# Tuning an antibody Fv against a DUF1659 protein

A leucine at the end of a helix sat where the two chains of the starting antibody met, surrounded by side chains from both. It belonged to the target, a DUF1659 domain-containing protein from Eubacteriales.

Target sequence: MPIISSGVETEMVVRYQTGTTADGSPVFRQKTFSGLKMDVSDEDLYQAAATLFALLEYPLVSVTRNNRFDLAEE

Starting Fv: VH: EVQLVQSGAEVKKPGASVKVSCKASGYTFTDYAIHWVRQAPGQGLEWIGGIRLINGTPIYRRKFQGRVTMTADTSTSTVYMELSSLRSEDTAVYYCARTQHLSLYYWGQGTLVTVSS VL: DVQVTQSPSSLSASVGDRVTITCRSSQSVSRPVQLAITSWYLHKPGKAPQLLIYEDSTRASGVPDRFSGSGSGTDFTLTISSLQPEDFATYYCMQLTQGSYTFGQGTKVEIK

This is the structural model for those sequences.
């Protein structure tokens, strides 16, 4: 029986820098956005995050895409 | 202690401009953005725009684009909001607020601007 | 353009009641990705607004634990588990979206 992969959801983790420690190491925080559509492009995800953070003083560090798939026998 | 202290009430005629100040203290001025929110009589809160103080870059709500200017003076830790071409519907209490945790965490006391003939 | 709608617009309640206020944003369907981060504010006449909840569900410093926020996507809820006399006020949600902050129209909570 072949195994099929079915996309379930995408989530996006946005990391941003909120400061530095006393010894100069960066301090990061993150915000996760769940329930995003599987067919959204990487460019559209990144642009949404960048535009969201345009109102804030926190440098955007990274945008991570997590796709979840269910595997099953046909 | 984070404090935002705003300038006093203003009375203006239609067509004039108003410039409201917001003096910040108790933190490193350039670490946070300052935003402006108003409330007209009998109305809800309305975001006007904000200014990122690390580089002085403003972002304005589209409704106010072309009429509002936000500036900062880092030597006095003061942000200014200037609204031009005033109309009677611009009568409102104007608040400055500082960001924290992706929200408007600390608020000034408000400045009443009255626009009347 | 983003529109943020609170429900209800007003309510009457008694001390001790459980109160629920909803906040829903309507972002353009032409946006390929629709993101929102919600905060909640209490506002009394003659006073500056007060932050209650930030980042969807986190209570601000000094806010009593009877206030809670929940929700995801563009639909969020503020709950007051047992209304106190000082809680009669107007409540606003605010959503940070792509390029703007947008307030809901407000919910006035009045004593019954």
């Amino acid at each position: 029986m072949p195994i099929i992969s079915s996309g379930v959801e995408t989530e996006m983790v946005v990391r941003y820098q909120t400061g530095t420690t006393a010894d100069g190491s960066p301090v990061f925080r993150q915000k996760t956005f769940s329930g995003l559509k599987m067919d959204v492009s990487d460019e559209d995800l990144y642009q949404a995050a960048a535009t969201l953070f345009a109102l804030l003083e926190y440098p955007l560090v990274s945008v991570t895409r997590n796709n979840r798939f269910d595997l099953a026998e046909e | 202690e984070v404090q935002l202290v705003q300038s006093g009430a203003e009375v203006k005629k239609p067509g004039a401009s108003v410039k409201v100040s917001c003096k910040a203290s108790g933190y490193t001025f350039t670490d946070y953005a300052i935003h402006w929110v108003r409330q007209a009589p009998g109305q809800g809160l309305e975001w006007i725009g904000g200014i990122r103080l690390i580089n002085g870059t403003p972002i304005y709500r589209r409704k106010f684009q072309g009429r509002v200017t936000m500036t900062a003076d880092t030597s006095t830790s003061t942000v200014y909001m200037e609204l031009s071409s005033l109309r009677s519907e611009d009568t409102a209490v104007y608040y400055c607020a500082r960001t924290q945790h992706l929200s408007l965490y600390y608020w000034g006391q408000g400045t009443l601007v009255t626009v009347s003939s | 353009d983003v529109q943020v709608t609170q429900s209800p617009s007003s309510l009457s309640a008694s001390v001790g009641d459980r109160v629920t206020i909803t906040c829903r944003s309507s972002q353009s369907v032409s946006r390929p990705v629709q993101l929102a981060i919600t905060s909640w504010y209490l506002h009394k006449p003659g006073k500056a607004p007060q932050l209650l909840i930030y980042e969807d569900s986190t209570r601000a410093s000094g806010v009593p634990d009877r206030f809670s926020g929940s929700g995801s996507g563009t639909d969020f809820t503020l709950t007051i588990s047992s209304l106190q006399p000082e809680d009669f006020a107007t409540y606003y949600c605010m959503q940070l979206t792509q390029g703007s902050y947008t307030f809901g129209q407000g919910t006035k909570v009045e004593i019954k």

That leucine was target L55. Nearby, CDR-L1 covered target F33, A48 and L52, while CDR-L2 paired its acids with target R29 and K31. Numbering is sequential along each chain, and antibody residues always carry a VH or VL label. All structures, and every verdict on stronger, weaker or equal binding, came from computation rather than experiment.

Variant 1. VH D31→N and VH R52→N replaced an aspartate that grazed target E57 and an arginine that lay against target L56 and hydrogen-bonded to its backbone. Predicted binding was unchanged, so the start remained the current lead. VH N31 bonded to target T20 and Y58, and VH N52 met target E57, perhaps offsetting the arginine's lost contacts.

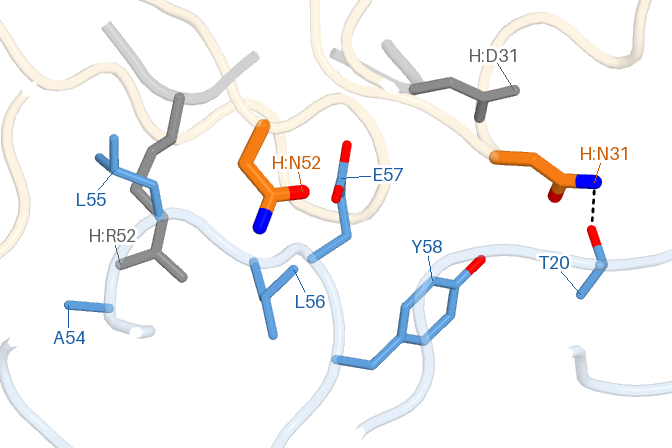
VH R52→N and VH D31→N near target T20, L56, E57 and Y58, with old side chains gray, new ones orange and target residues blue. Throughout, dashed lines are the polar contacts of just the one model drawn; a bond that most other predictions lack is treated as absent in the text.

Variant 2. VH L102→W enlarged a leucine touching target Y16, F53 and L56, and VL L96→Y enlarged one touching target L52. The pair was computed to be unfavorable. Both aromatics hydrogen-bonded to the backbone of target L52, but VH W47 lost target L55, suggesting that the added bulk disturbed neighboring packing.

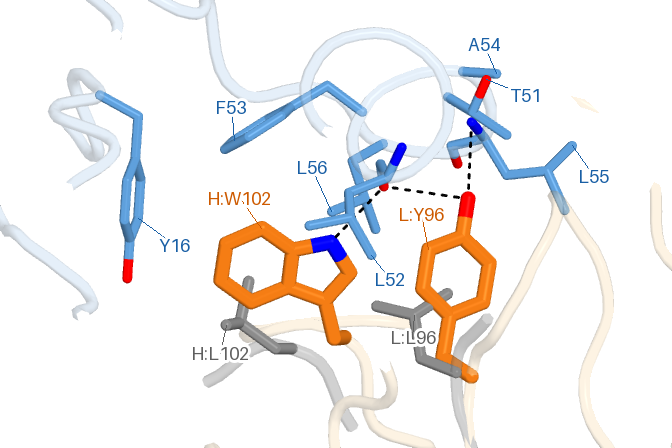
VH L102→W and VL L96→Y beside target Y16, L52, F53 and L55.

Variant 3. VH L53→K changed a residue with no stable contact, and VL V33→I extended a valine resting on target D44, L45 and A48. Predicted binding held level. The lysine reached target Y58 and the isoleucine traded target D44 for V40, so there seemed to be room for an extra methyl group.

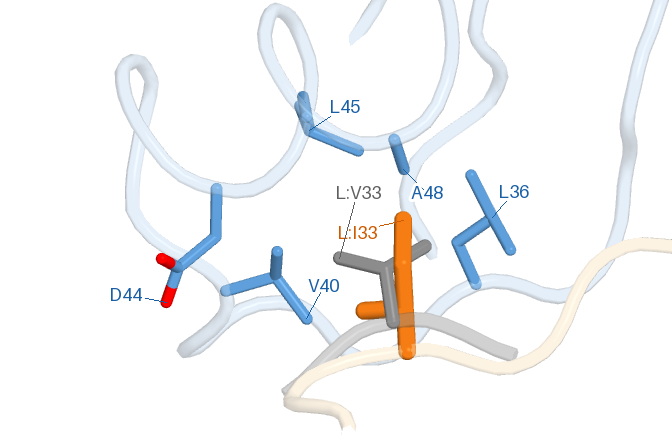
VL V33→I among target V40, D44, L45 and A48.

Variant 4. VH L102→G removed the side chain facing target Y16, F53 and L56, while VL I37→T shortened the one against target K31, F33 and L52. Predicted binding was sharply reduced. Both replacements only skimmed the target. Lost hydrophobic burial was the likely cause, though the two shares could not be separated.

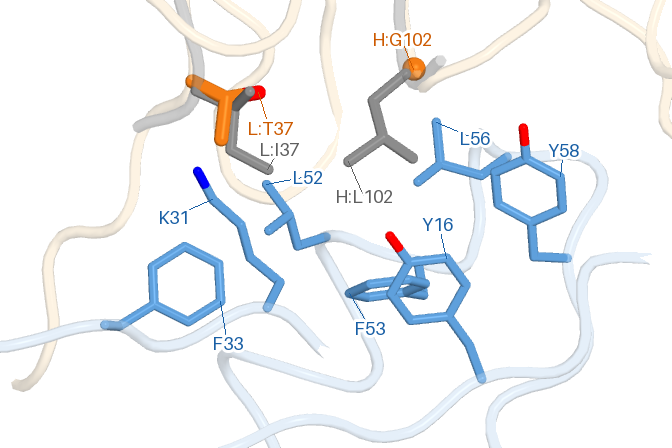
VL I37→T and VH L102→G with target Y16, K31, F33, L52 and F53.

Variant 5. VH D31→H altered the aspartate that brushed target E57. It made no real difference to predicted binding. The histidine was just as loosely engaged, as might be expected at the rim of an interface.

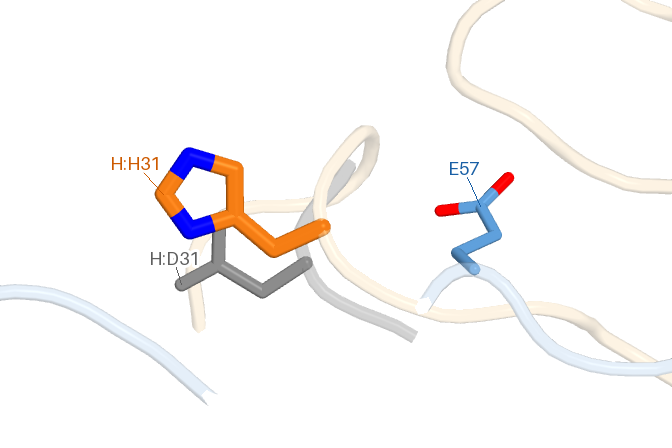
VH D31→H next to target E57.

Variant 6. VH Q100→H replaced a glutamine with no lasting contact, and VL Q98→P replaced one lying on target A48 and T51. Predicted binding improved, and this became the current lead. The proline added target L52, the histidine approached target E57 and Y58, and VH H101 gained a hydrogen bond to target R29. A compact nonpolar ring may have suited the helix face, but either substitution could have been responsible.

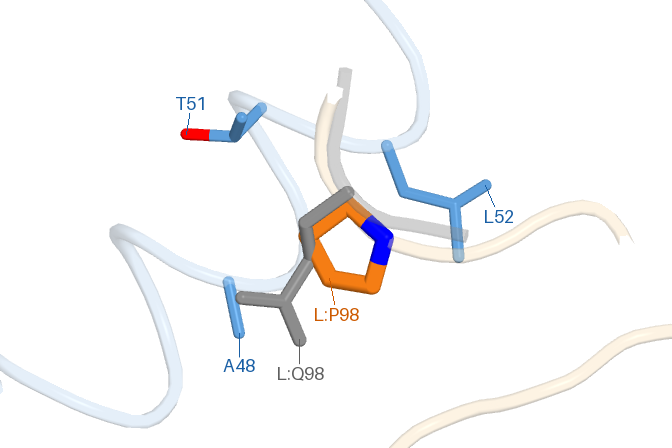
VL Q98→P against target A48, T51 and L52.

Variant 7. VH H101→V exchanged the histidine bonded to target R29, and VL G99→T added a side chain where glycine skimmed target T51, L52 and L55. Together they reduced predicted binding. The valine leaned on target R29 and bonded through its backbone to target Y58, while the threonine found no stable partner. VH H35 and VH W47 both lost target L55, which may explain the decline.

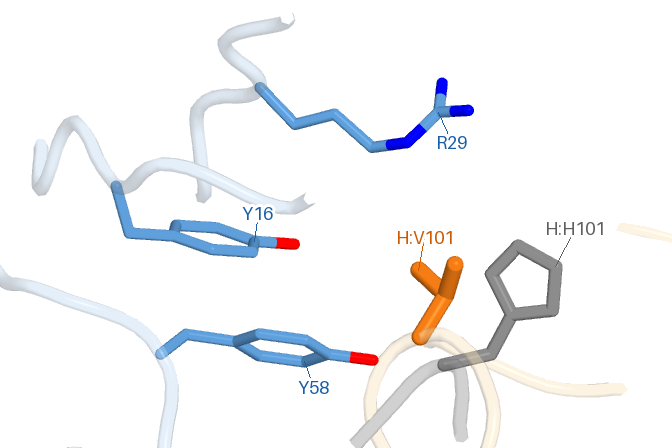
VH H101→V near target Y16, R29 and Y58.

Variant 8. VL V33→F and VL I37→Y put rings in place of the valine on target D44, L45 and A48 and the isoleucine on target K31, F33 and L52. The computed effect was unfavorable. The rings kept those partners, and the phenylalanine added target L36 and V40, but VL P32 and VL L35 each lost some packing. The loop may have been overcrowded.

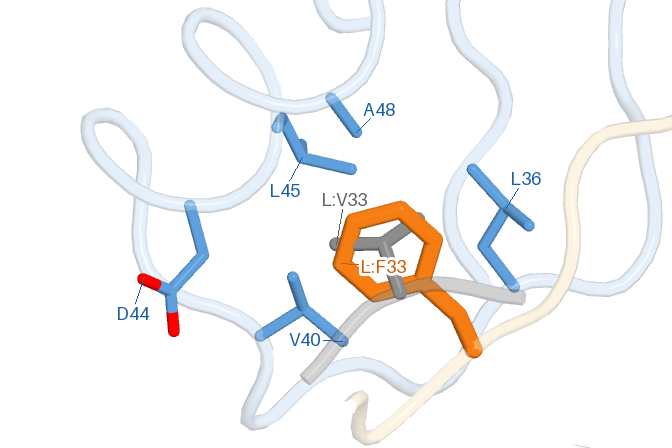
VL V33→F with target L36, V40, D44, L45 and A48.

Variant 9. VL L35→I reshaped a leucine nestled among target M12, F33, L36, A48 and L52. This substitution alone improved predicted binding and was carried forward. The isoleucine held steady contact only with target F33 and L52, so the contacts did not explain the gain. Branching closer to the backbone might have favored a useful loop shape.

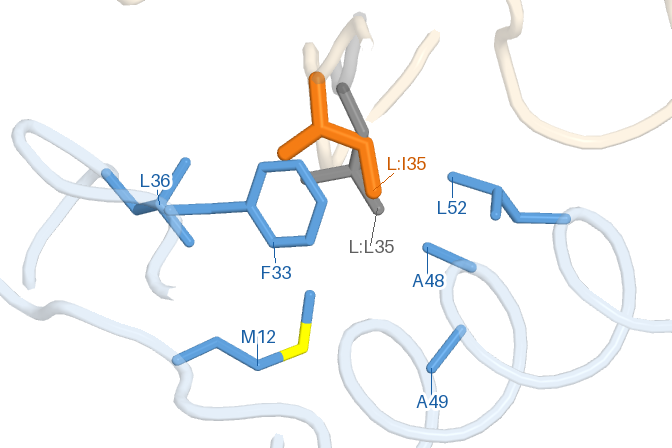
VL L35→I among target M12, F33, L36, A48 and L52.

Variant 10. VH P58→A and VL S30→D changed two residues without a consistent target partner. Predicted binding stayed where it was. Neither replacement engaged the target, which probably accounted for the indifference.

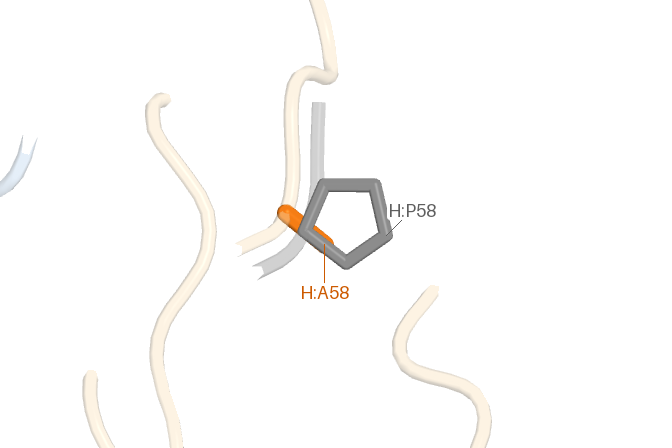
VH P58→A, with no target residue near enough to draw.

Variant 11. VL A36→G trimmed an alanine in light contact with target F33. The change was computed to be neutral, and the glycine still grazed that ring. Packing increased around VL I35 and VL P98, perhaps balancing the loss of hydrogen bonds from VH H101 to target R29 and from VL G99 to target T51.

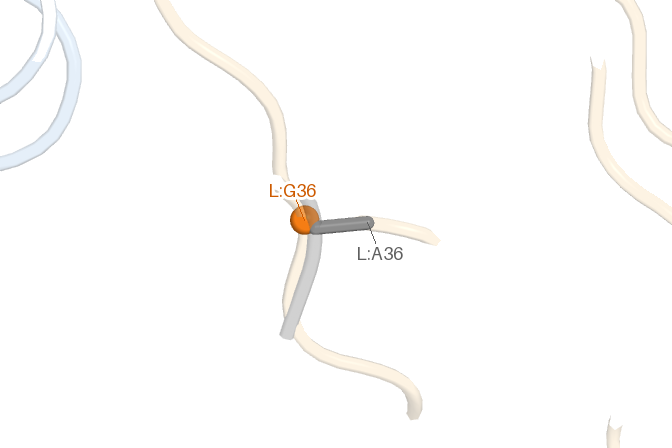
VL A36→G, with no target residue within drawing range.

Variant 12. VL T38→A changed a threonine lacking stable contact, and VL Y101→F removed the hydroxyl from a tyrosine against target L55. The combination was computed to be favorable and became the current lead. The alanine stayed off the target and the phenylalanine kept target L55. Elsewhere, VL I35 reached target M12 and A48, and VH T99 met target L56. A less polar ring may have suited the leucine, although an indirect effect of the alanine was also possible.

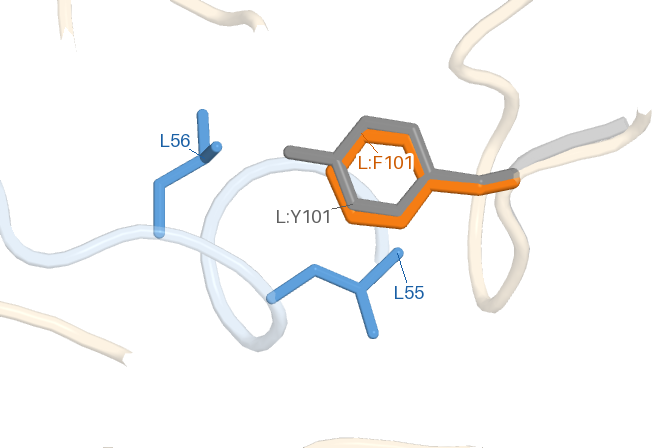
VL Y101→F beside target L55 and L56.

Variant 13. VL Q34→H replaced a glutamine brushing target L36, and VL E55→S removed the acid paired with target R29. Predicted binding was preserved. The histidine remained peripheral and the serine made no lasting contact. The salt bridge may have been worth little, as is common where water competes for the charges.

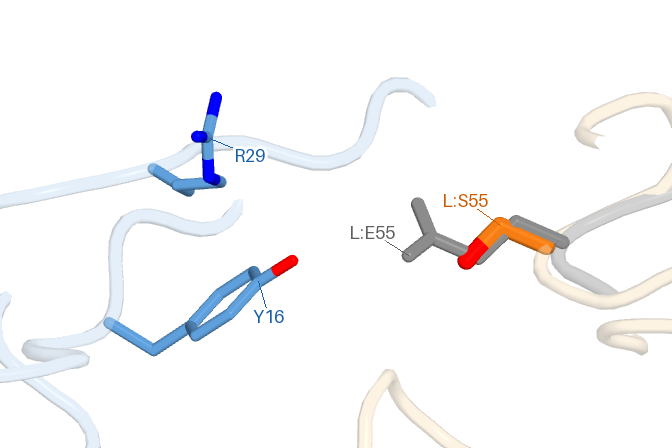
VL E55→S near target Y16 and R29.

Variant 14. VH L102→F enlarged the leucine then touching target Y16, F53 and Y58, and VL S100→G removed a serine at the edge of target L55. No clear shift in predicted binding followed. The glycine stayed marginal, and the phenylalanine added target K31 and L56. VH T99 lost target L56 and VL I35 lost target L52, so packing seemed merely to be redistributed.

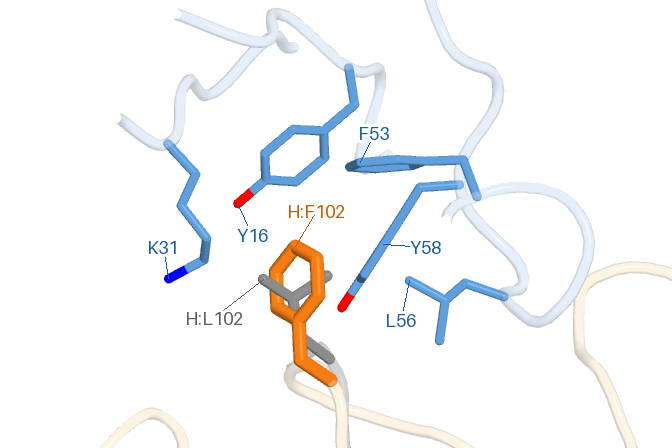
VH L102→F among target Y16, K31, F53, L56 and Y58.

Variant 15. VL V29→E placed a charge at a position without steady contact, and VL D56→E lengthened the acid paired with target K31. Predicted binding was unchanged. VL E29 found no partner and VL E56 kept the salt bridge, probably because the flexible lysine could accommodate either length.

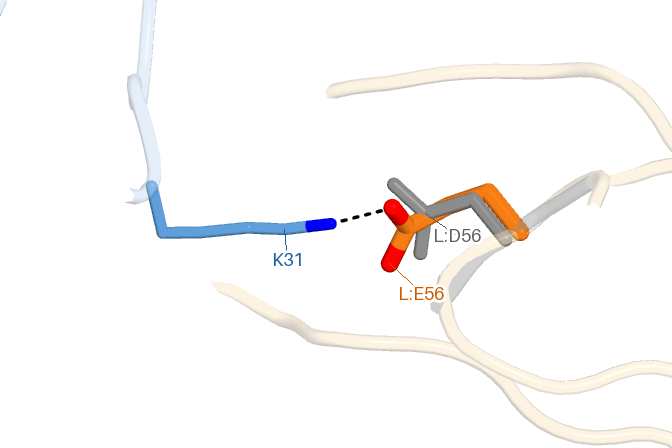
VL D56→E facing target K31.

Variant 16. VL V33→F replaced the valine against target L36, V40, D44, L45 and A48, and VL G99→V replaced a glycine sharing a backbone hydrogen bond with target T51. Predicted binding was reduced. The phenylalanine lost target L36, and the new valine gave up the bond and only grazed target L55. Since variant 11 had lost that bond without penalty, excess bulk at either position was the likelier cause.

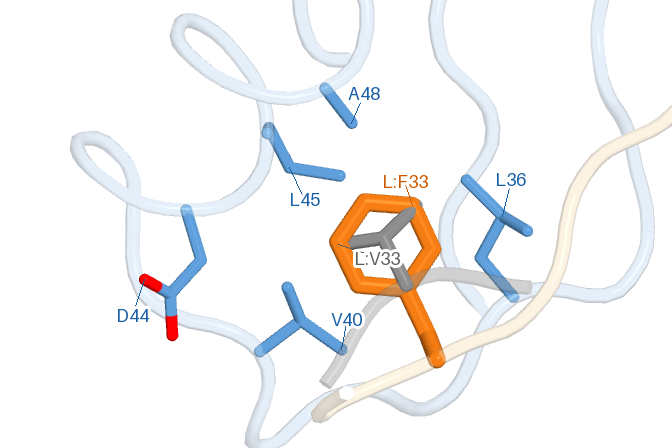
VL V33→F beside target L36, V40, D44, L45 and A48.

The best design overall was variant 12, which carried VH Q100→H together with VL L35→I, VL T38→A, VL Q98→P and VL Y101→F. Its predicted binding was greatly improved over the start, and its interface was modelled with confidence.

Final Fv: VH: EVQLVQSGAEVKKPGASVKVSCKASGYTFTDYAIHWVRQAPGQGLEWIGGIRLINGTPIYRRKFQGRVTMTADTSTSTVYMELSSLRSEDTAVYYCARTHHLSLYYWGQGTLVTVSS VL: DVQVTQSPSSLSASVGDRVTITCRSSQSVSRPVQIAIASWYLHKPGKAPQLLIYEDSTRASGVPDRFSGSGSGTDFTLTISSLQPEDFATYYCMQLTPGSFTFGQGTKVEIK

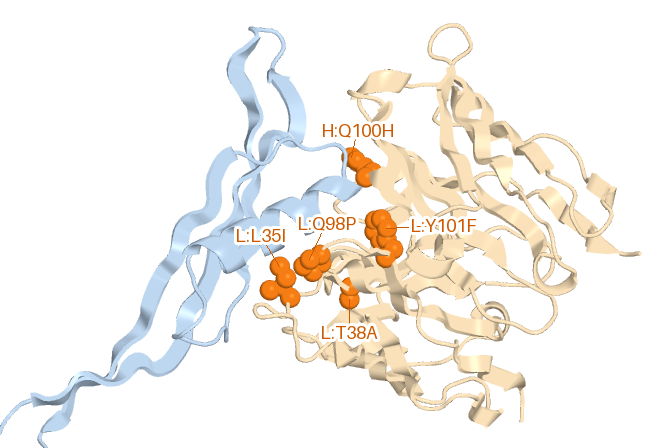
The final complex, with the target pale blue, the Fv pale orange and side chains that differ from the start as orange spheres.

The predictions favored closely fitted nonpolar side chains along the target's helix and adjoining strands. In CDR-L1, that meant valine or isoleucine at VL 33 and isoleucine at VL 35 and VL 37, with VL L35→I the only gain traced to a single substitution. Target L55 was enclosed by VH H35, VH W47, VH I59, VL L96 and VL F101, while target Y16 and F53 accepted leucine or phenylalanine at VH 102. VL P98 was favored together with VH H100, as was VL F101 with VL A38. Charged contacts looked more forgiving: either acid served at VL 56, and the one at VL 55 appeared dispensable.

The predictions disfavored shrinking VH 102 and VL 37 together, and pairing tryptophan at VH 102 with tyrosine at VL 96. They also went against every variant with phenylalanine at VL 33 or a branched residue in place of VL G99, although those substitutions were never tested alone.